# Interface review of a minibinder against ribosomal RNA large subunit methyltransferase H

A tryptophan on a helix near the target's N-terminus is the most distinctive residue of this site, offering a broad aromatic surface for a binder to cover. The target is ribosomal RNA large subunit methyltransferase H from Bacteroidota, and the binder is an 82-residue minibinder with an N-terminal loop and two helices. All structures and binding effects described here are computed, and none has been measured.

Target sequence: MKITLIVTGKTDASWIQEGMEVYFKRLKHYIPFSMKVLPDIRNTRNIPPEQQKEKEAAQMLPHLQTQGEIFLLDEGGIQFTSRELSSFIEKKMISACRELIFVIGGPFGFSPEMEKIASGKISLSRLTFSHQMVRLLFAEQLYRAMTIIKGESYHND

Starting binder sequence: QPPIPWKFFTKSEKSRINKRWDQLMDAHDRLVEAQAALRKSGGGDRPRAARAVREARADFQRAMYLLERAGEEANEAARRRQ

Backbone model:
């Protein structure tokens, strides 16, 4: 199984970028992982939030035409503890899921079209993060989930 | 304005950012556990569980502010050194 993270726009702060890269490097020891960075939507001043969400979805959809399972990172999603997230990932690995796709939306969340194609929504926190900080939180939480999975394996040896 | 590369931060600046990140992750874990406890609470324990969530949320918000501040201060200081 491979894991893919899809985001819109480059990471703005070097300390967020550096933090993500540390966790992504560690994560690649456990599972194939990649991050896709899509271009920012241009000319968003005076564009209604619904129109911006539609433009973001139109950009994302070509990258989601796969048989992978798609989960949206959204504060209204199912909230996991670190152990619950590890169990979720492990269950996907056991079910022979080929690709697990996580998507971080823009500042206004996801379009209805994105919600229709997703298998579900997951919350890393009930608090509002900037979409930039969600990237670093995701990297840390996924790495922690993988260490829990491997730690449980070592205990069963 | 392009971000200052991490390698141009001092050891002290890097240490402060890393410490704030660890504090944020600890606060996040406490908040998630408090929210789980509130979902499972009943009867006379619910007001205490709700208060614990409010306190954990405030701690998390403060930790996030301090991390962002530490990152901005390091970036500003590094720009002045260039």
């Amino acid at each position: 199984m491979k894991i893919t993270l899809i985001v819109t726009g480059k990471t703005d702060a070097s300390w967020i970028q550096e933090g993500m890269e540390v966790y992504f490097k560690r994560l690649k020891h456990y599972i194939p992982f990649s991050m896709k960075v899509l271009p920012d939507i241009r000319n968003t001043r005076n564009i209604p939030p619904e129109q911006q969400k539609e433009k973001e979805a139109a950009q994302m959809l070509p990258h989601l035409q796969t048989q992978g399972e798609i989960f949206l990172l959204d504060e209204g999603g199912i909230q996991f503890t670190s152990r619950e997230l590890s169990s979720f990932i492990e269950k996907k690995m056991i079910s022979a899921c080929r690709e697990l796709i996580f998507v971080i939306g823009g500042p206004f969340g996801f379009s209805p079209e994105m919600e229709k194609i997703a298998s579900g929504k997951i919350s890393l926190s009930r608090l509002t993060f900037s979409h930039q900080m969600v990237r670093l939180l995701f990297a840390e939480q996924l790495y922690r989930a993988m260490t829990i999975i491997k730690g449980e394996s070592y205990h069963n040896d | 304005q392009p971000p200052i590369p991490w390698k141009f931060f001092t050891k002290s600046e890097k240490s402060r950012i890393n410490k704030r990140w660890d504090q944020l992750m600890d606060a996040h874990d406490r908040l998630v556990e408090a929210q789980a406890a509130l979902r499972k609470s009943g009867g006379g324990d619910r007001p205490r569980a709700a208060r614990a969530v409010r306190e954990a949320r405030a701690d998390f918000q403060r930790a996030m502010y301090l991390l962002e501040r530490a990152g901005e201060e390091a970036n500003e200081a590094a720009r002045r050194r260039q």

That tryptophan is target W15. From there the site runs across the hydrophobic target residues M133, L136 and L137 to the loops carrying L127, F129, Q79 and T81. Each variant is compared with the parent sequence, meaning the best design up to that point.

## 1. P3S

P3S, in the binder's N-terminal loop, is predicted to improve binding. Proline only rests against target D12, whereas serine forms hydrogen bonds to the backbone of target D12 and S14. Binder W6 also gains a backbone hydrogen bond to S14. Serine brings a hydroxyl and an amide hydrogen, both absent from proline, which probably suit this polar edge. The replacement is carried forward.

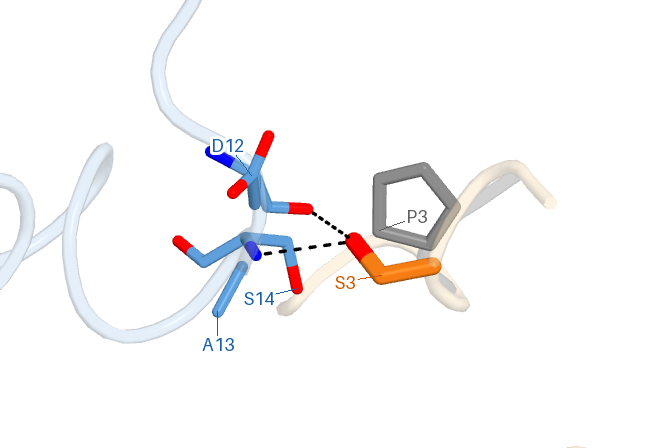
P3S beside target D12, A13 and S14, with the old side chain in gray, the new one in orange and target residues in blue. In every panel, a dashed line is a polar contact in that particular model; some don't hold up in repeat predictions, and the text doesn't count them.

## 2. R57K

On helix 2, R57K is predicted to be neutral. Lysine lies against target L127 just as arginine does, suggesting that the aliphatic stretch common to both is enough for this contact. The parent sequence keeps R57.

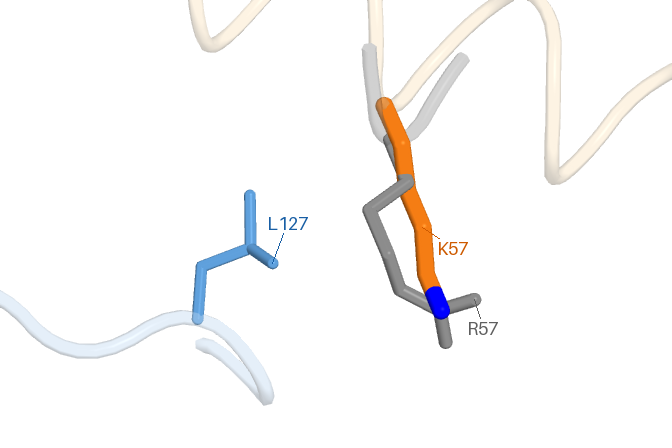
R57K shown with target L127.

## 3. E68W

The calculation disfavors E68W on helix 2. Glutamate touches target M133, and tryptophan extends that reach to target W15, I16 and S130. Elsewhere, binder M64 gains target L127, but binder F60 loses it and binder M25 loses target L137. The bulky ring may win its local contacts at the expense of how both helices sit. E68 stays.

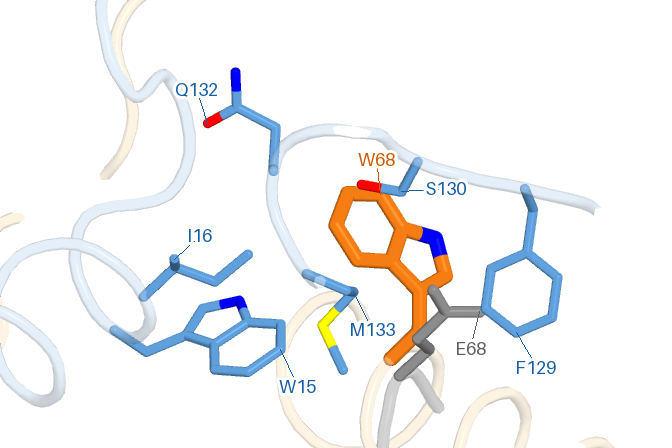
E68W among target W15, I16, F129, S130, Q132 and M133.

## 4. L67F

Predicted affinity rises sharply with L67F on helix 2. Leucine meets only target W15, while phenylalanine spans target W15, M133 and L136. The larger, flat ring plausibly fills the hydrophobic space between the target helices that carry these residues. Binder N75 also comes against W15, and binder S3 adds a hydrogen bond to target S14, although binder F60 loses touch with target S125. F67 joins S3 in the parent sequence.

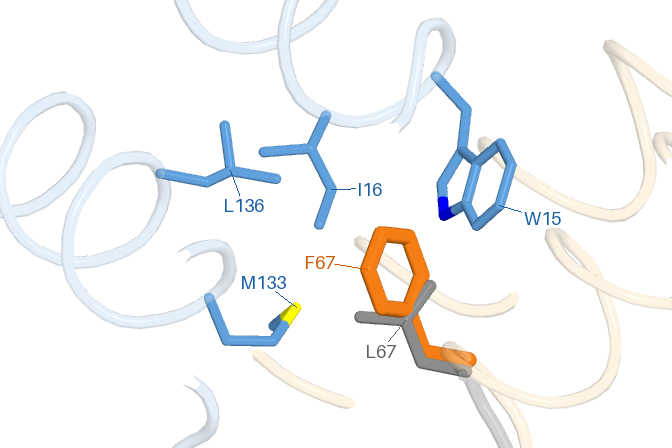
L67F with target W15, I16, M133 and L136.

## 5. E72K

E72K reverses a charge on helix 2 and leaves predicted affinity about where it was. Either side chain leans on target W15, probably through its methylene groups, so the sign of the charge seems unimportant. Hydrogen bonds from binder S3 and W6 to target S14 drop out at no evident cost. The replacement is not adopted.

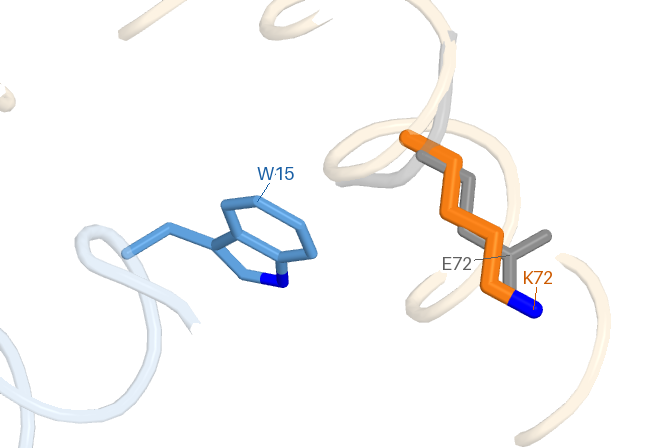
E72K next to target W15.

## 6. F9L

F9L, in the N-terminal loop, is predicted to impair binding. Phenylalanine sits against target W15, but leucine makes no lasting contact with the target, and the backbone hydrogen bond from binder W6 to target S14 disappears. The ring's longer reach is likely what lets this position engage the tryptophan. F9 is retained.

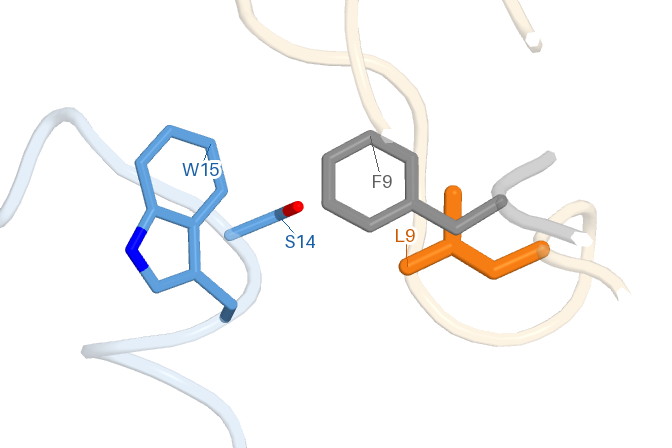
F9L near target S14 and W15.

## 7. I17K

With I17K on helix 1, predicted affinity falls steeply. Lysine still contacts target W15, as isoleucine does, but the binder shifts on the target, and binder S3 and I4 lose their hydrogen bonds to target S14. One reasonable reading is that a charged amine is poorly accommodated in the nonpolar cluster around W15, and that the resulting movement unseats the loop. The parent sequence keeps I17.

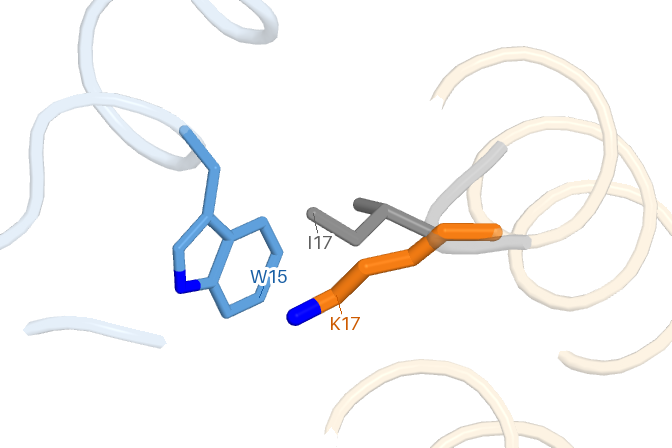
I17K alongside target W15.

## 8. R39L

The helix 1 replacement R39L is predicted to be deleterious. Arginine forms a salt bridge with target E84, whereas the shorter, uncharged leucine finds no stable partner. Binder L31 gains target L127, but binder H28, Q61 and E68 lose contact with target Q141, L127 and M133, respectively. The charge pair probably helps hold this end of the interface, and R39 remains.

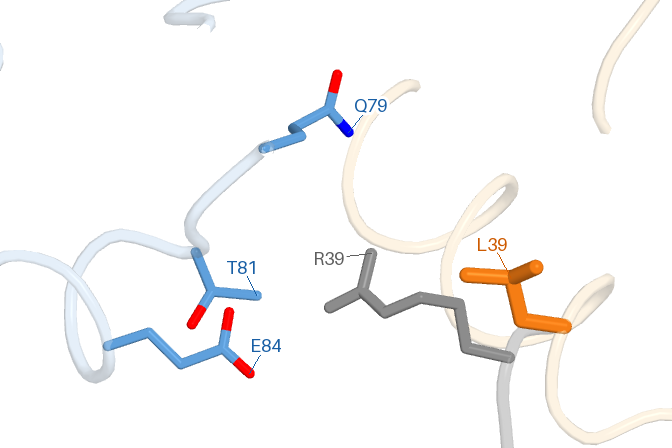
R39L with target Q79, T81 and E84.

## 9. F60S

F60S, on helix 2, is favored by the calculation. Phenylalanine presses against target L127 and F129, while serine only grazes L127. The gains appear on helix 1, where binder H28 now contacts and hydrogen-bonds to target S125, and binder W21 reaches target L137. In exchange, H28 leaves target Q141 and binder D29 loses its salt bridge with target R144. Removing the ring may give helix 1 room to settle against the target loop. S60 is carried forward.

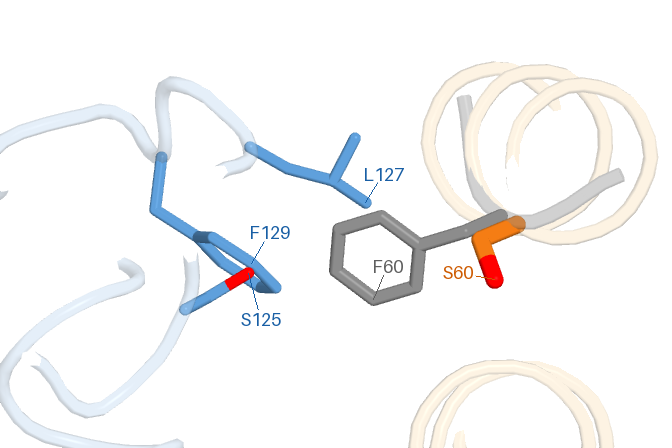
F60S beside target S125, L127 and F129.

## 10. W6Y

Predicted binding is essentially unchanged by W6Y in the N-terminal loop. Tyrosine preserves the backbone hydrogen bond to target S14 and the contacts with target W15 and E18, and it also rests on S14. Either aromatic side chain appears adequate. The parent sequence keeps W6.

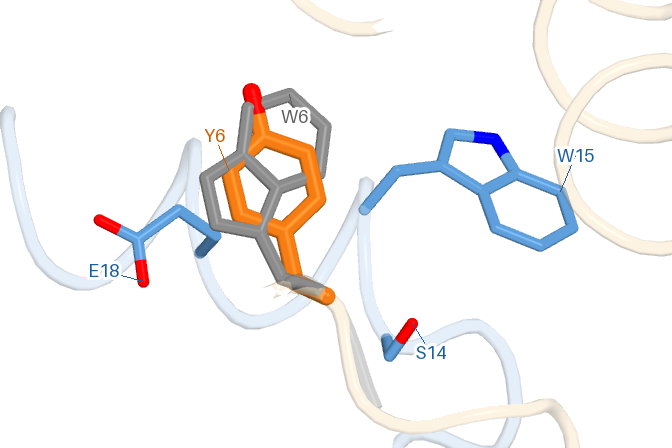
W6Y shown with target S14, W15 and E18.

## 11. E72V

The calculation neither favors nor disfavors E72V on helix 2. Glutamate lies against target W15, which valine hardly reaches, and the backbone hydrogen bond from binder W6 to target S14 is lost. Together with E72K, this suggests that position 72 contributes little despite its closeness to the tryptophan. E72 stays.

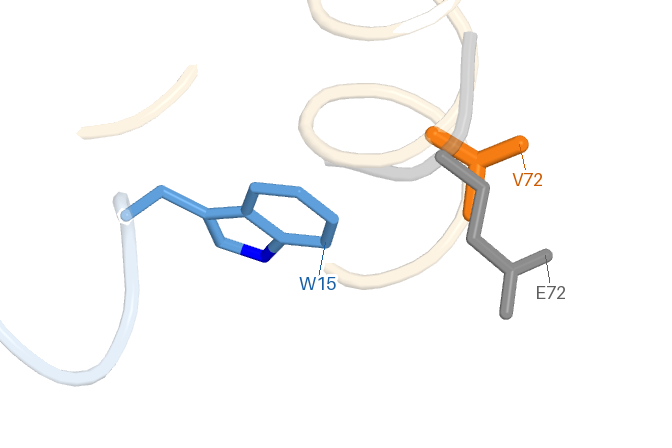
E72V near target W15.

## 12. I17H

I17H on helix 1 is predicted to be neutral. Histidine takes over the contact with target W15, although binder F67 loses its own contact with that residue. Unlike lysine, histidine is aromatic and mostly uncharged at neutral pH, which may explain why it is tolerated. The variant is not carried forward.

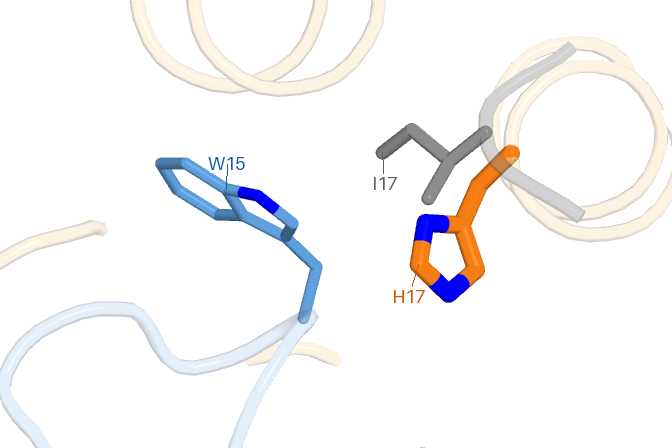
I17H next to target W15.

## 13. F67L

F67L returns the starting residue to this helix 2 position and is predicted to impair binding. In this background both side chains touch target W15 and M133, so the visible difference lies in their surroundings: binder F9 and N75 lose W15, and binder M64 loses M133. Phenylalanine seems to support the packing of its neighbors, in agreement with variant 4. F67 is retained.

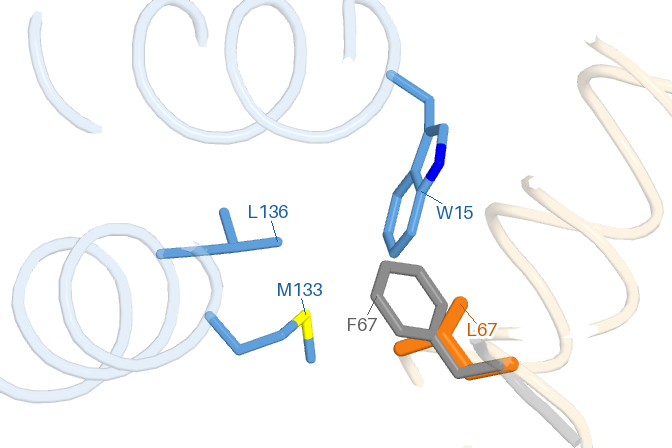
F67L with target W15, M133 and L136.

## 14. I4V

Shortening a loop side chain with I4V makes no appreciable difference to predicted affinity. Both residues hydrogen-bond to target S14 through the backbone, an interaction that should not depend on the extra carbon of isoleucine. I4 remains in place.

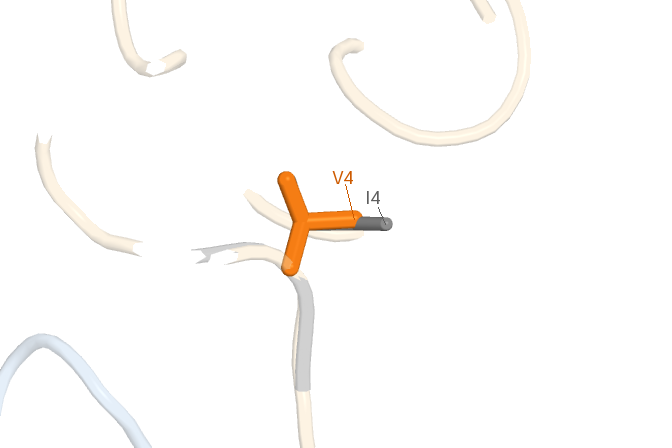
I4V, with no target residue close enough to be drawn.

## 15. M64N

Predicted affinity holds steady with M64N on helix 2. Methionine stretches across target L127, F129 and M133, while asparagine keeps only F129, and binder W21 loses target L137. The contacts do not explain why giving up this hydrophobic packing costs so little. The parent sequence keeps M64.

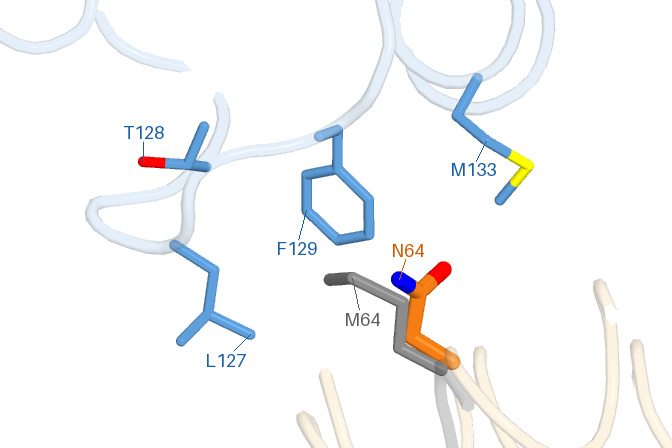
M64N among target L127, T128, F129 and M133.

## 16. I17M

On helix 1, I17M is predicted to be neutral. Methionine covers target W15 as isoleucine does. With isoleucine, histidine and methionine all comparable and lysine strongly disfavored, this position appears more sensitive to a positive charge than to shape. I17 stays.

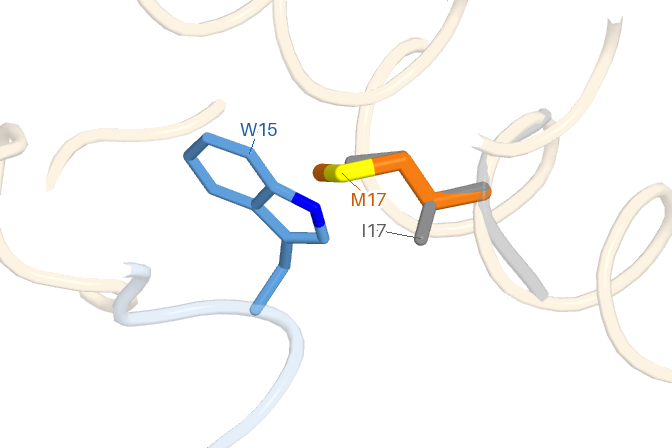
I17M beside target W15.

## 17. N75D

N75D, toward the end of helix 2, is predicted neither to improve nor to impair binding. Aspartate is nearly the same size as asparagine and keeps the contact with target W15. Its charge can perhaps remain exposed to solvent. The replacement is not adopted.

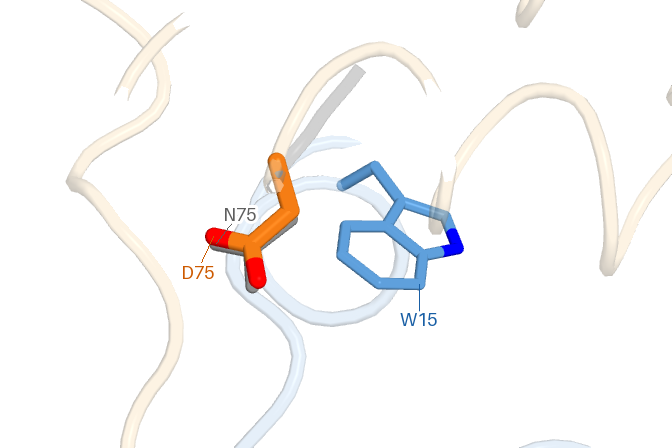
N75D alongside target W15.

## 18. S60Y

S60Y on helix 2 is disfavored by the calculation. Where serine only brushes target L127, tyrosine lies against target S125, L127 and F129, and the salt bridge between binder D29 and target R144 returns. However, binder H28 loses its hydrogen bond and packing with S125, and binder W21 loses target L137. This largely reverses the changes in variant 9, strengthening the inference that a ring here keeps helix 1 from its preferred seat. S60 is retained.

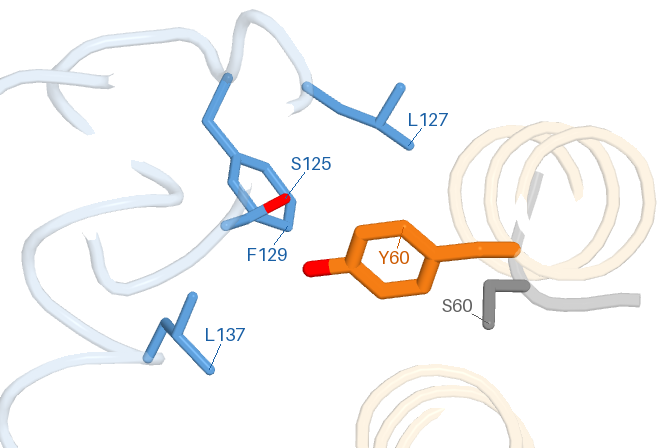
S60Y with target S125, L127, F129 and L137.

## 19. P5S

The loop replacement P5S leaves predicted binding much the same. Proline and serine both make only glancing contact with target S14. Unlike the same exchange at position 3, this one creates no hydrogen bond to the target, which probably accounts for the difference. P5 stays.

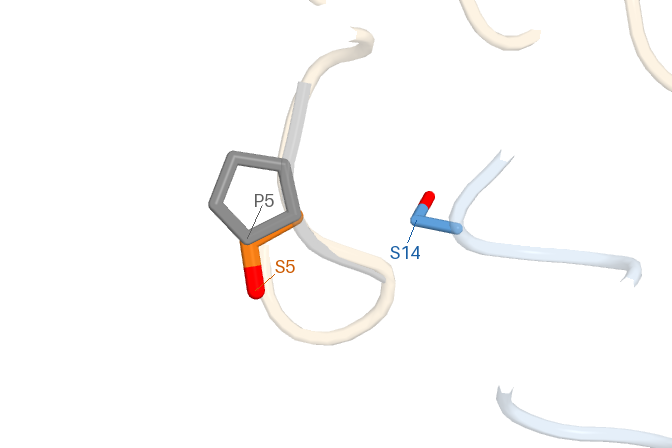
P5S near target S14.

## The resulting design and what the target wants

The best design overall carries P3S, F60S and L67F, and its predicted binding is far better than that of the starting sequence.

Final binder sequence: QPSIPWKFFTKSEKSRINKRWDQLMDAHDRLVEAQAALRKSGGGDRPRAARAVREARADSQRAMYLFERAGEEANEAARRRQ

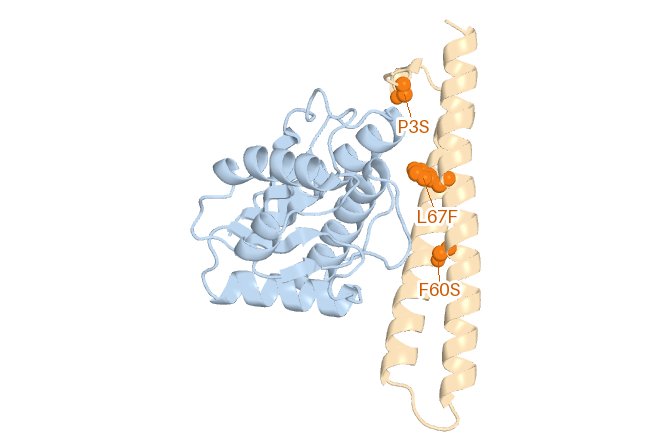
The whole final complex, with the target in pale blue, the binder in pale orange and the side chains that differ from the start as orange spheres.

Around target W15, the predictions favor an aromatic and largely nonpolar enclosure. Phenylalanine is preferred to leucine at binder positions 9 and 67, with F67 also reaching target M133. Position 6 accepts tryptophan or tyrosine, and position 17 accepts isoleucine, methionine or histidine. Beside this cluster, serine is favored over proline at binder position 3, where it hydrogen-bonds to target D12 and S14.

Along helix 1, binder W21 hydrogen-bonds to target Y23 and, with binder M25, covers target L137 and E140, while binder H28 hydrogen-bonds to target L124 and S125. These positions are not varied, so their importance is inferred from the modelled structure alone. The calculation favors a small serine at binder position 60, apparently because it makes room for this arrangement, and it prefers arginine to leucine at position 39, opposite target E84. Binder positions 4, 5, 57, 64, 72 and 75 tolerate the replacements tried without predicted benefit.

The predictions argue against lysine at binder position 17, tryptophan at 68, and phenylalanine or tyrosine at 60. At positions 60 and 68 the larger side chain touches more of the target while predicted affinity falls, so added bulk is best judged by its effect on the whole interface.